Q: The target is a HEAT repeat domain-containing protein from Bacteroidota, possibly just one domain of it: MNKDTLKEWINTLEKGKFIEKMVAAKALKQISEHTPEVLVPCYPAFLKILADKNVKVAWATLFLLTPMAVLKPELAFENLGLFAQIADGDSVIARDQYVKILTELATHAVYKETCLTLLLDEVLKAPVNQLPAYAKSAVSVIDREHAKPLKGLIISRLPEVEDYPPKTRKLQQLIKQLHQL

The starting design is a 75-residue minibinder: NEEEIKELEEERENLELLIEDMKLAKDGFKEDMKYTKKAGEDGFYRSFKGDKKEVLKIIKELKKELKEVKEKLAQ

Predicted starting complex, target first:
């Protein structure tokens, strides 16, 4: 994709009619999944679009930023507050992306303490359907200092999944892993 | 004339590209529908289903427009 086409999609995402914005978001998502490096210079434009009052536009834009957390973890960290606000808007879609960003940032020592604290909070408030995936994400980046608090959080939520054997088994496996740390 | 033919050929190409962009979006909304259904997000599922239907309507209109341009070029 050439630079002029990219600029047109971003302008459409910012200023288009609602369906045009969503179509642009899908085109940009393909780029973010395959060649995210070409989107990095556009990061300031995406941050501006995240402030869009239309919740679906904000979500779609957050999908674009998730792969870029690998390439530019410092930019993602500087803007965690904005991502958290979008995630709090009752959208599993946005919350899933926020958890993915936190998990990626927690692989970096300089961000790990802050991002683990936030990730444990997401495990505490996770919707039941997302709880096993969020708990697994937290376990994948856990350290010895946070293992006991995370184990306690997962145990406290076991009653909510008692009628769902696959979810119960997944949480029990994670508890066992945390115990062995 | 040559200028009119060039303009029609540019319009044909632009319509074909736009239709492909809309098909990509349609497939993306279909995947959003699967994701939101699995997640239990019924409101978002219906919202993306509406987006898919709107894009399908646009594709139909663009294909009608493309047919008309192709007919003019065949003259």
């Amino acid at each position: 994709m050439n630079k002029d086409t990219l600029k047109e999609w971003i302008n459409t995402l910012e200023k288009g009619k609602f369906i045009e914005k969503m179509v642009a978001a899908k085109a940009l998502k393909q780029i973010s999944e395959h060649t995210p490096e070409v989107l990095v210079p556009c990061y300031p434009a995406f941050l501006k679009i995240l402030a869009d009052k239309n919740v679906k536009v904000a979500w779609a834009t957050l999908f674009l930023l998730t792969p870029m957390a690998v390439l530019k973890p410092e930019l993602a960290f500087e803007n965690l507050g904005l991502f958290a606000q979008i995630a709090d808007g009752d959208s599993v879609i946005a919350r899933d992306q926020y958890v993915k960003i936190l998990t990626e940032l927690a692989t970096h020592a300089v961000y790990k303490e802050t991002c683990l604290t936030l990730l444990l909070d997401e495990v505490l408030k996770a919707p039941v359907n997302q709880l096993p995936a969020y708990a697994k994400s937290a376990v994948s980046v856990i350290d010895r200092e946070h293992a006991k608090p995370l184990k306690g959080l997962i145990i406290s939520r076991l009653p909510e999944v008692e009628d769902y054997p696959p979810k119960t088994r997944k949480l029990q496996q994670l508890i066992k892993q945390l115990h062995q740390l | 004339n040559e200028e009119e033919i060039k303009e029609l050929e540019e319009e044909r190409e632009n319509l074909e590209l736009l239709i492909e962009d809309m098909k990509l979006a349609k497939d993306g909304f279909k995947e959003d529908m699967k994701y939101t259904k699995k997640a239990g997000e019924d409101g978002f599922y219906r919202s993306f289903k509406g987006d898919k239907k709107e894009v399908l309507k646009i594709i139909k209109e663009l294909k009608k427009e493309l047919k008309e341009v192709k007919e003019k070029l065949a003259q």

Where do they meet?

A: Two binder helices and their connecting loop lie across a mostly helical surface. The target offers nonpolar patches around Ile19, Met22 and Val23 and around Trp59 and Ile93, bordered by Lys26, Lys56, Asp90 and Asp96. All structures and outcomes here are computed rather than measured, with binding judged by scoring modelled complexes.

Q: Round one puts lysine in place of the binder's Tyr35, which rests on the target's Ile93 and hydrogen-bonds to Asp96. What happens?

A: It ranks far lower than the start, with no reliable pose. Lysine could pair with Asp96, but probably covers the nonpolar Ile93 poorly.

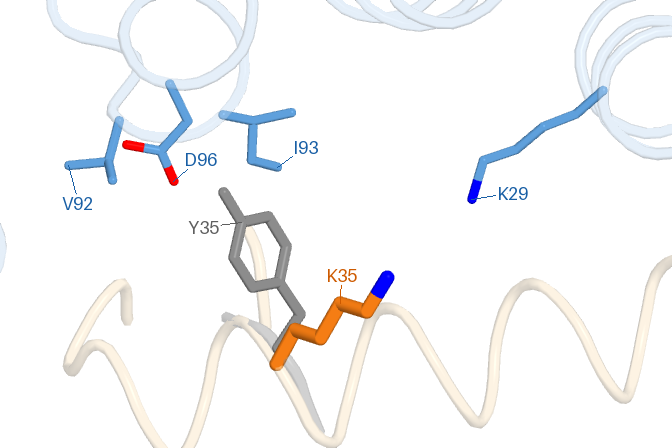
Lysine in place of Tyr35, overlaid on the earlier pose, with the old side chain gray, the new one orange and target residues, including Ile93 and Asp96, blue. Here and below, any dashes link polar atoms that lie close in one sampled model; the description keeps to bonds found in a majority of the models.

Q: Round two has serine in place of Ala25, leucine in place of Phe44, serine in place of Asp51 and methionine in place of Ile58. Ala25 touches the target's Val23 and Lys26, and Phe44 its Trp59, Ser91 and Ile93. Asp51 forms a salt bridge with Lys56 and meets Ile19, which Ile58 grazes.

A: The predicted loss is large, and the complex becomes uncertain. Losing a ring and a salt bridge could both matter, but the four effects cannot be separated.

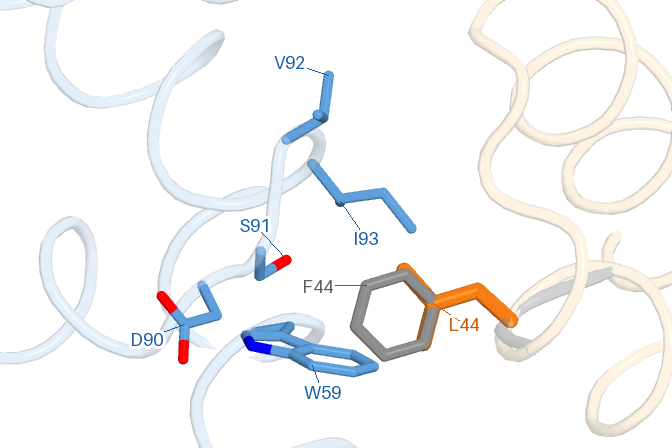
Leucine in place of Phe44, overlaid on the earlier pose near the target's Trp59 and Ile93.

Q: What about leucine in place of the binder's Phe29, which lies against the target's Ile19, Met22 and Lys26?

A: That is far inferior by the score and finds no settled position. Leucine keeps the nonpolar character but may be too small to span the patch.

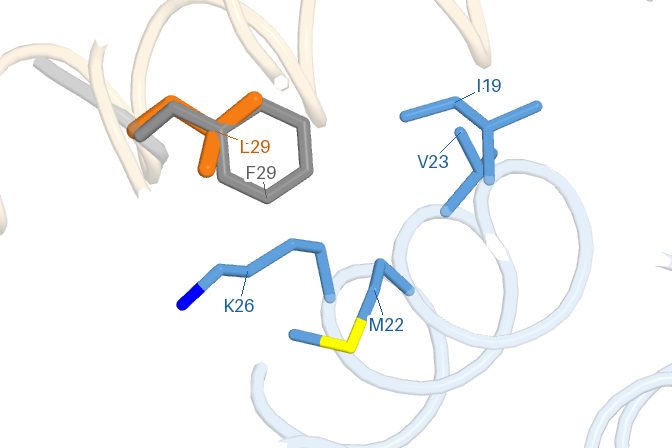
Leucine in place of Phe29, overlaid on the earlier pose beside the target's Ile19, Met22 and Lys26.

Q: Next is lysine in place of Glu41, a binder loop residue that touches the target's Val92 and hydrogen-bonds to its backbone.

A: It is predicted to bind much more weakly, with no dependable pose. A carboxylate can accept a hydrogen bond from a backbone NH and lysine's amine cannot, which may explain it.

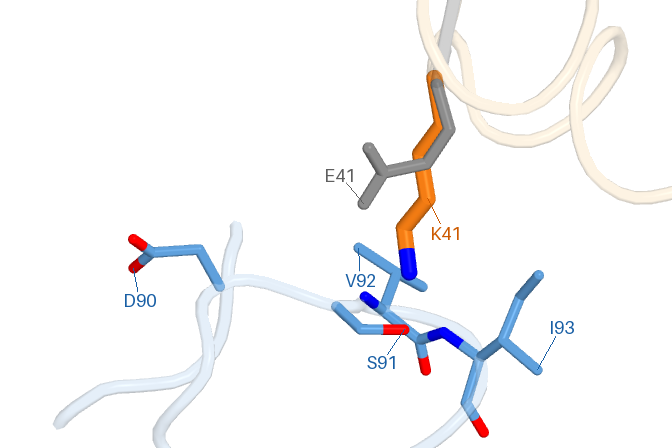
Lysine in place of Glu41, overlaid on the earlier pose near the target's Ser91 and Val92.

Q: The binder's Gly28 only brushes the target's Lys26. How does aspartate in place of Gly28 fare?

A: It ranks far lower and cannot be placed with confidence. Despite the nearby lysine, the interface may bury this position too much for a charge.

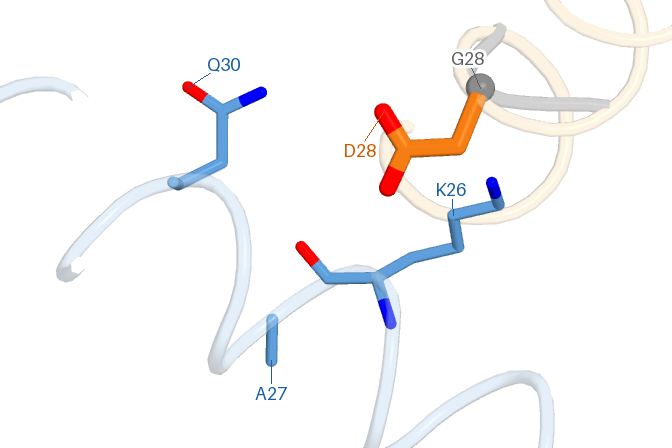
Aspartate in place of Gly28, overlaid on the earlier pose by the target's Lys26, Ala27 and Gln30.

Q: Round six combines lysine in place of Glu10, which has no consistent target contact, with lysine in place of Tyr35, the partner of the target's Ile93 and Asp96.

A: Another large predicted loss, without a trustworthy complex. Lys35 does as much alone, so this reveals little about position 10.

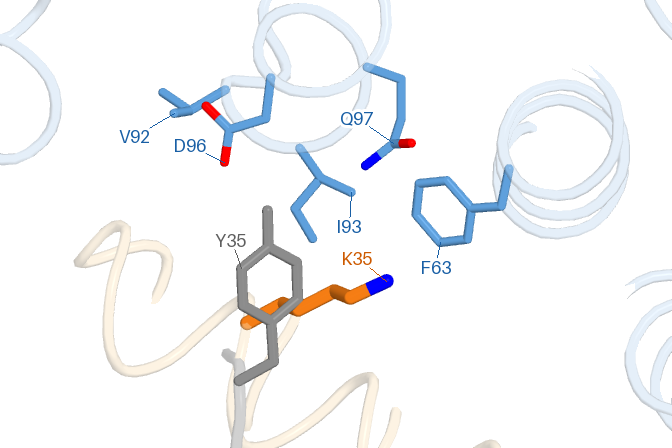
Lysine in place of Tyr35, near the target's Phe63, Ile93 and Asp96.

Q: And phenylalanine in place of the binder's Ala25, which sits against the target's Val23 and Lys26?

A: By the score it is far inferior, and its placement is unresolved. Alanine already reaches the target, so a ring probably lacks room.

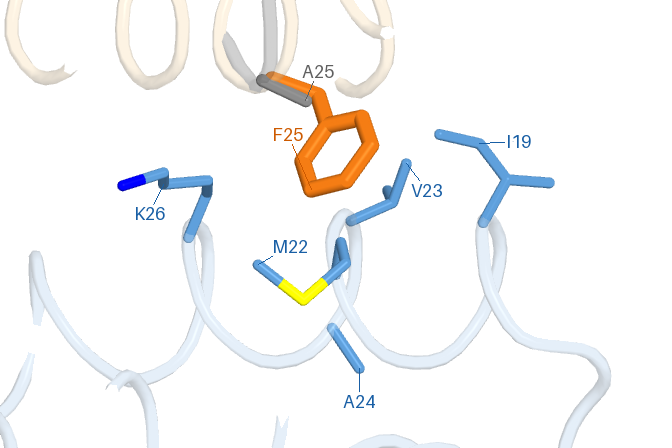
Phenylalanine in place of Ala25, overlaid on the earlier pose by the target's Met22, Val23 and Lys26.

Q: Round eight tries isoleucine in place of Phe29, the ring on the target's Ile19, Met22 and Lys26.

A: Predicted binding is much weaker, and no clear pose emerges. Together with leucine, this suggests the patch needs the ring's reach or flat shape.

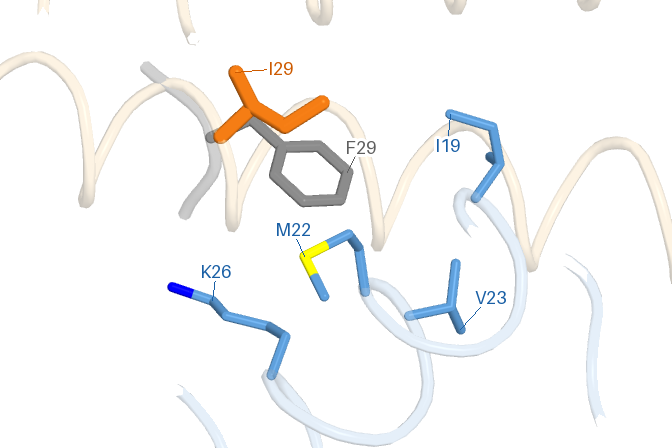
Isoleucine in place of Phe29, beside the target's Ile19, Met22 and Lys26.

Q: What of histidine in place of Phe44, on the binder's second helix against the target's Trp59, Ser91 and Ile93?

A: It ranks far lower, with no convincing complex. In this design, the smaller, more polar ring may give up packing that the interface cannot spare.

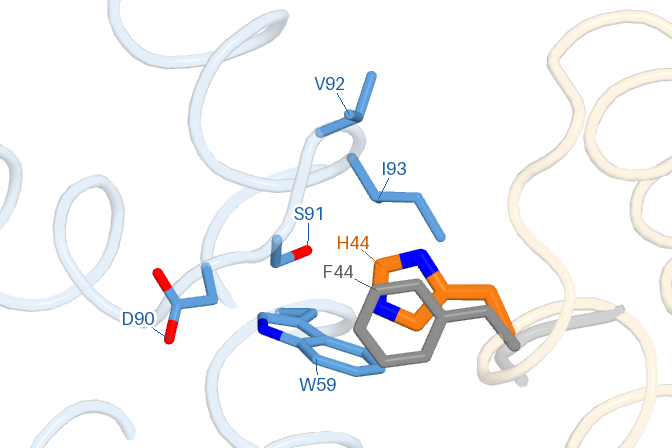
Histidine in place of Phe44, overlaid on the earlier pose near the target's Trp59, Asp90 and Ile93.

Q: Round ten has asparagine in place of Asp21, glutamine in place of Ala25, aspartate in place of Glu41 and alanine in place of Val55. In order, the old residues contact the target's Trp9, its Val23 and Lys26, its Val92, and its Ile19.

A: The result is a large predicted loss and an undefined pose. Glutamine may crowd the surface or aspartate fall short of the backbone, but neither is tested alone.

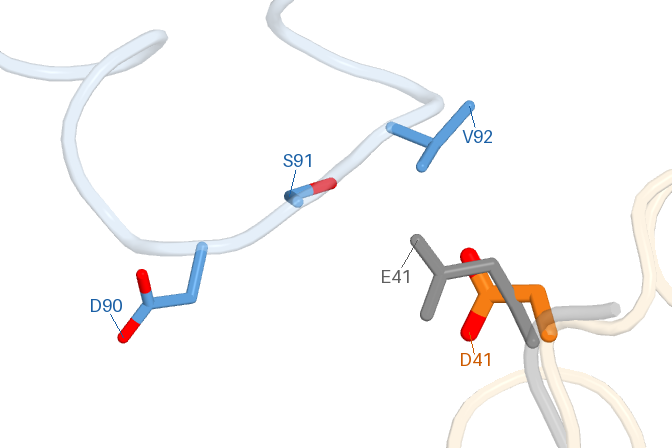
Aspartate in place of Glu41, overlaid on the earlier pose near the target's Ser91 and Val92.

Q: Then come phenylalanine in place of Ala25, tyrosine in place of Asp32, aspartate in place of Glu41 and asparagine in place of Glu54. Ala25 meets the target's Val23 and Lys26, Asp32 pairs with Lys26, Glu41 bonds to Val92, and Glu54 touches Ile19.

A: This is far inferior by the score, again without a firm placement. Phe25 alone causes a similar drop, so the other three remain unjudged. The start is still the best design so far.

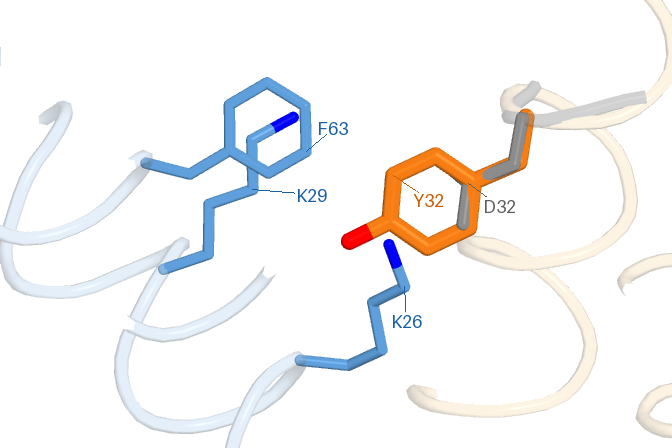
Tyrosine in place of Asp32, overlaid on the earlier pose by the target's Lys26, Lys29 and Phe63.

Q: Round twelve puts isoleucine in place of the binder's Val55, which leans on the target's Ile19.

A: It ranks higher and becomes the best design so far. Ile55 only skims Ile19 and Val23. Elsewhere, the binder's Glu41 gains contact with Ser91, while its Phe29 leaves Lys26. These contacts do not clearly explain the gain.

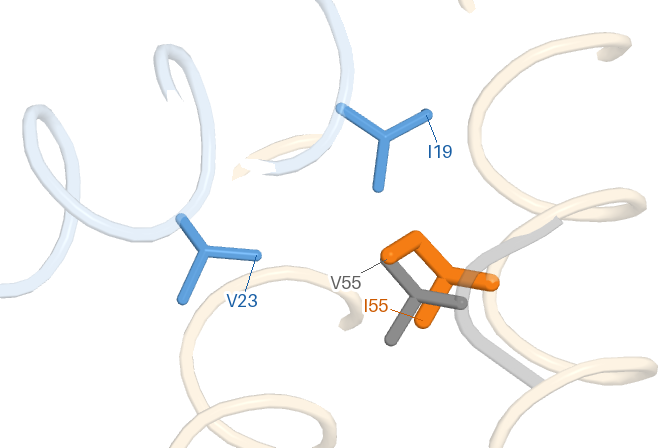
Isoleucine in place of Val55, near the target's Ile19 and Val23.

Q: On that design, what about phenylalanine in place of Asp32, which forms a salt bridge with the target's Lys26, plus valine in place of Ile55, which skims Ile19 and Val23?

A: The pair is predicted to bind more tightly and is carried forward. Phe32 nestles among the target's Met22, Trp59, Ala60 and Phe63, and the binder's Val55 returns to Ile19. The binder's first helix also trades contacts, losing Trp9 and Gln30. Only Phe32 now differs from the start, so it accounts for the gain over that design. Filling a nonpolar pocket appears to outweigh the salt bridge.

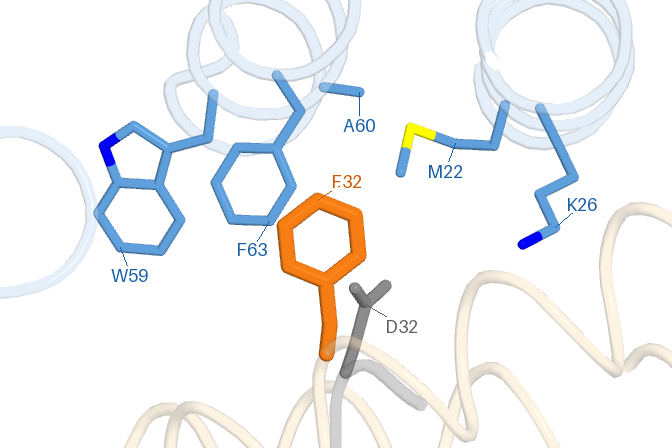
Phenylalanine in place of Asp32, with the target's Met22, Lys26, Trp59, Ala60 and Phe63.

Q: Round fourteen returns to histidine in place of Phe44, which now touches the target's Val55 and Trp59.

A: This time it is superior by the score, and it stays. His44 lies against Trp59, Asp90 and Ser91, and the binder's Lys38 gains a backbone hydrogen bond to Asn129. The only difference from round nine is Phe32. Perhaps that extra anchor lets position 44 trade nonpolar packing for a better match to the polar loop.

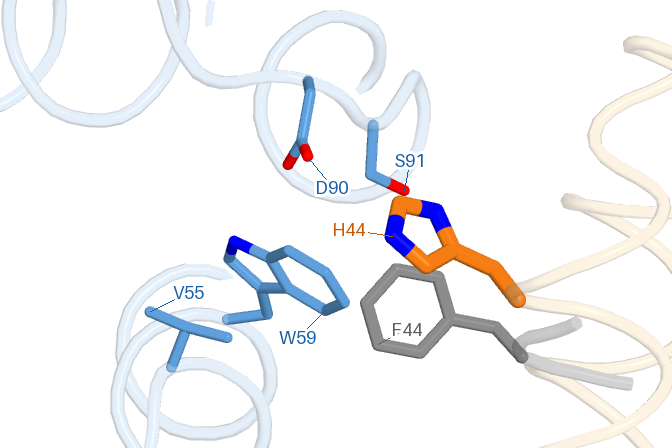
Histidine in place of Phe44, beside the target's Val55, Trp59, Asp90 and Ser91.

Q: Next, glutamine in place of the binder's Glu41, which now hydrogen-bonds to the target's Ser91 and the Val92 backbone.

A: That is a predicted loss, so glutamate remains. Gln41 keeps the Val92 bond but exchanges Ser91 for Asp90. The charged carboxylate is probably the better acceptor for this loop.

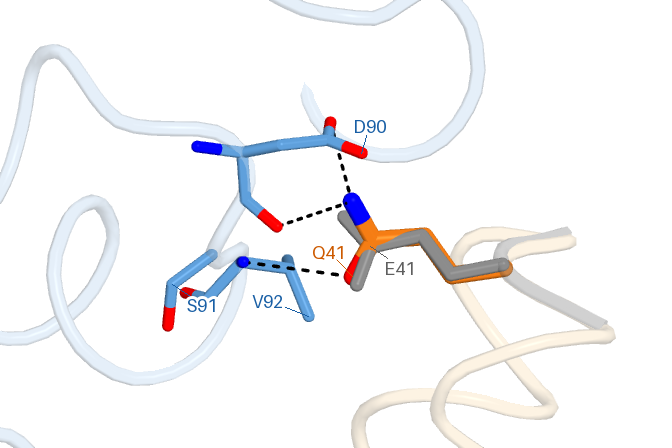
Glutamine in place of Glu41, near the target's Asp90, Ser91 and Val92.

Q: How about histidine in place of the binder's Met22, which rests on the target's Ile19?

A: It ranks far lower, and the model cannot settle on a pose. A rigid polar ring likely suits this greasy surface less than flexible methionine does.

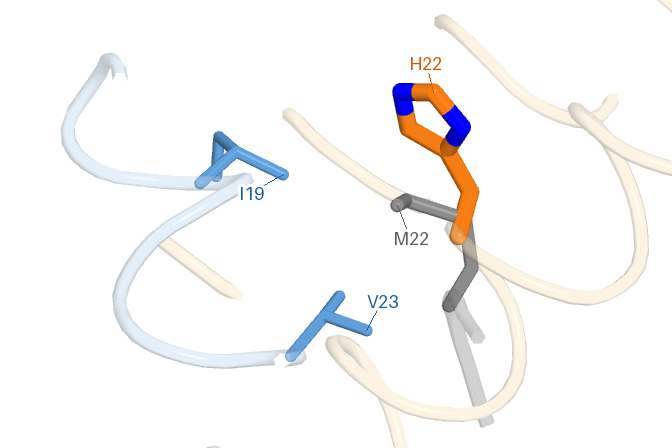
Histidine in place of the binder's Met22, near the target's Ile19 and Val23.

Q: Round seventeen has leucine in place of Gly28, isoleucine in place of Tyr35, serine in place of Ala39 and lysine in place of Leu56. Gly28 brushes the target's Lys26, Tyr35 touches Phe63, Ile93 and Asp96 and bonds to Gln97, Ala39 meets Val92, and Leu56 has no lasting contact.

A: Together they bring a predicted gain, making this the best design so far. Leu28 reaches the target's Met22 and Lys26, Ile35 holds Ile93, and Ser39 lightly touches Val92, Asn129 and Gln130. The binder's Lys56 has no regular partner, and its His44 now hydrogen-bonds to Asp90. Leucine plausibly fills empty space and steadies the helix, though no substitution is isolated.

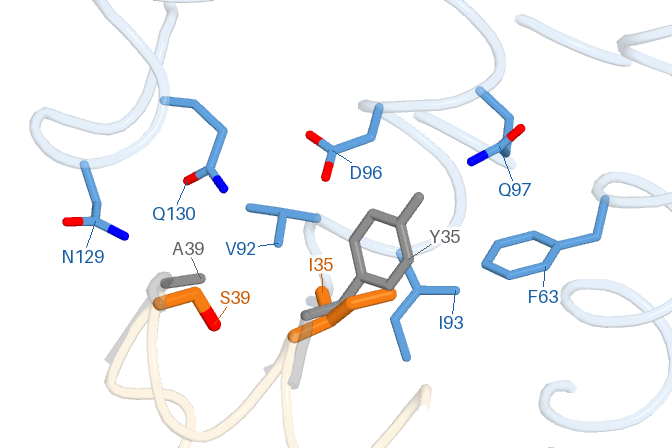
Isoleucine in place of Tyr35 and serine in place of Ala39, near the target's Val92, Ile93 and Asn129.

Q: Then glutamine in place of Leu28, Glu31 and Glu41, with asparagine in place of Lys38. Leu28 covers the target's Met22 and Lys26, Glu31 pairs with Lys26 and Lys29, Glu41 bonds to Ser91 and Val92, and Lys38 makes the backbone bond to Asn129.

A: The variant is far inferior by the score, with no credible pose. Gln41 is unfavorable alone, and losing nonpolar packing and two salt bridges may add to the cost.

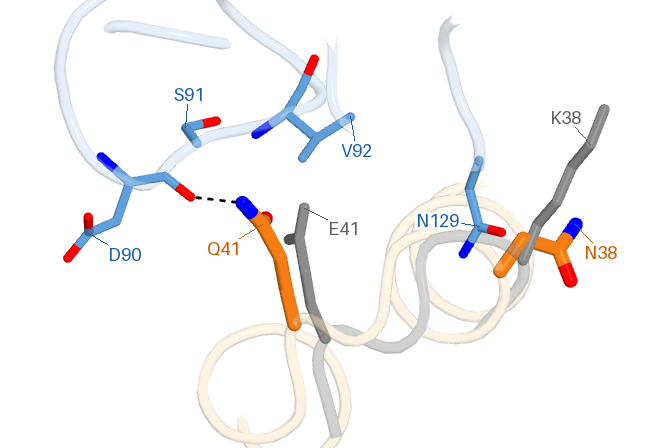
Glutamine in place of Glu41 and asparagine in place of Lys38, near the target's Ser91, Val92 and Asn129.

Q: Which design is best overall?

A: The one from round seventeen, which ranks far higher than the start and has a confidently predicted interface. It carries Leu28, Phe32, Ile35, Ser39, His44 and Lys56: NEEEIKELEEERENLELLIEDMKLAKDLFKEFMKITKKSGEDGHYRSFKGDKKEVKKIIKELKKELKEVKEKLAQ

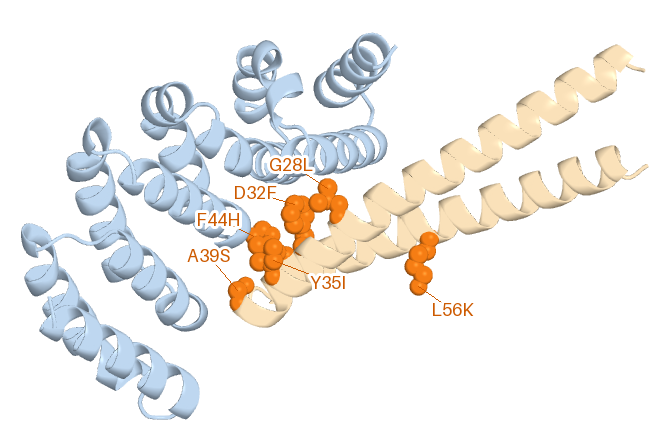
The whole final complex, with the target pale blue, the binder pale orange and side chains that differ from the start as orange spheres.

Q: What does this target want from a binder?

A: The predictions favor a nonpolar core on the binder's first helix. Phe32 fills the pocket lined by the target's Met22, Trp59 and Phe63, with Phe29 alongside, methionine at 22 and a small residue at 25. Leu28 and Ile35 extend that surface, though their support comes from a combined round.

At the edges, they favor glutamate at 41 for the target's Ser91 and Val92 backbone, and histidine at 44 beside Trp59 and Asp90, provided Phe32 is present. The binder's Glu31 and Asp51 pair with target lysines, but neither is tested alone.

They disfavor histidine at 22, a bulky ring at 25, aspartate at 28, leucine or isoleucine at 29, lysine at 35, and lysine or glutamine at 41. An opposite charge nearby is not reason enough to put a charged side chain into the nonpolar core.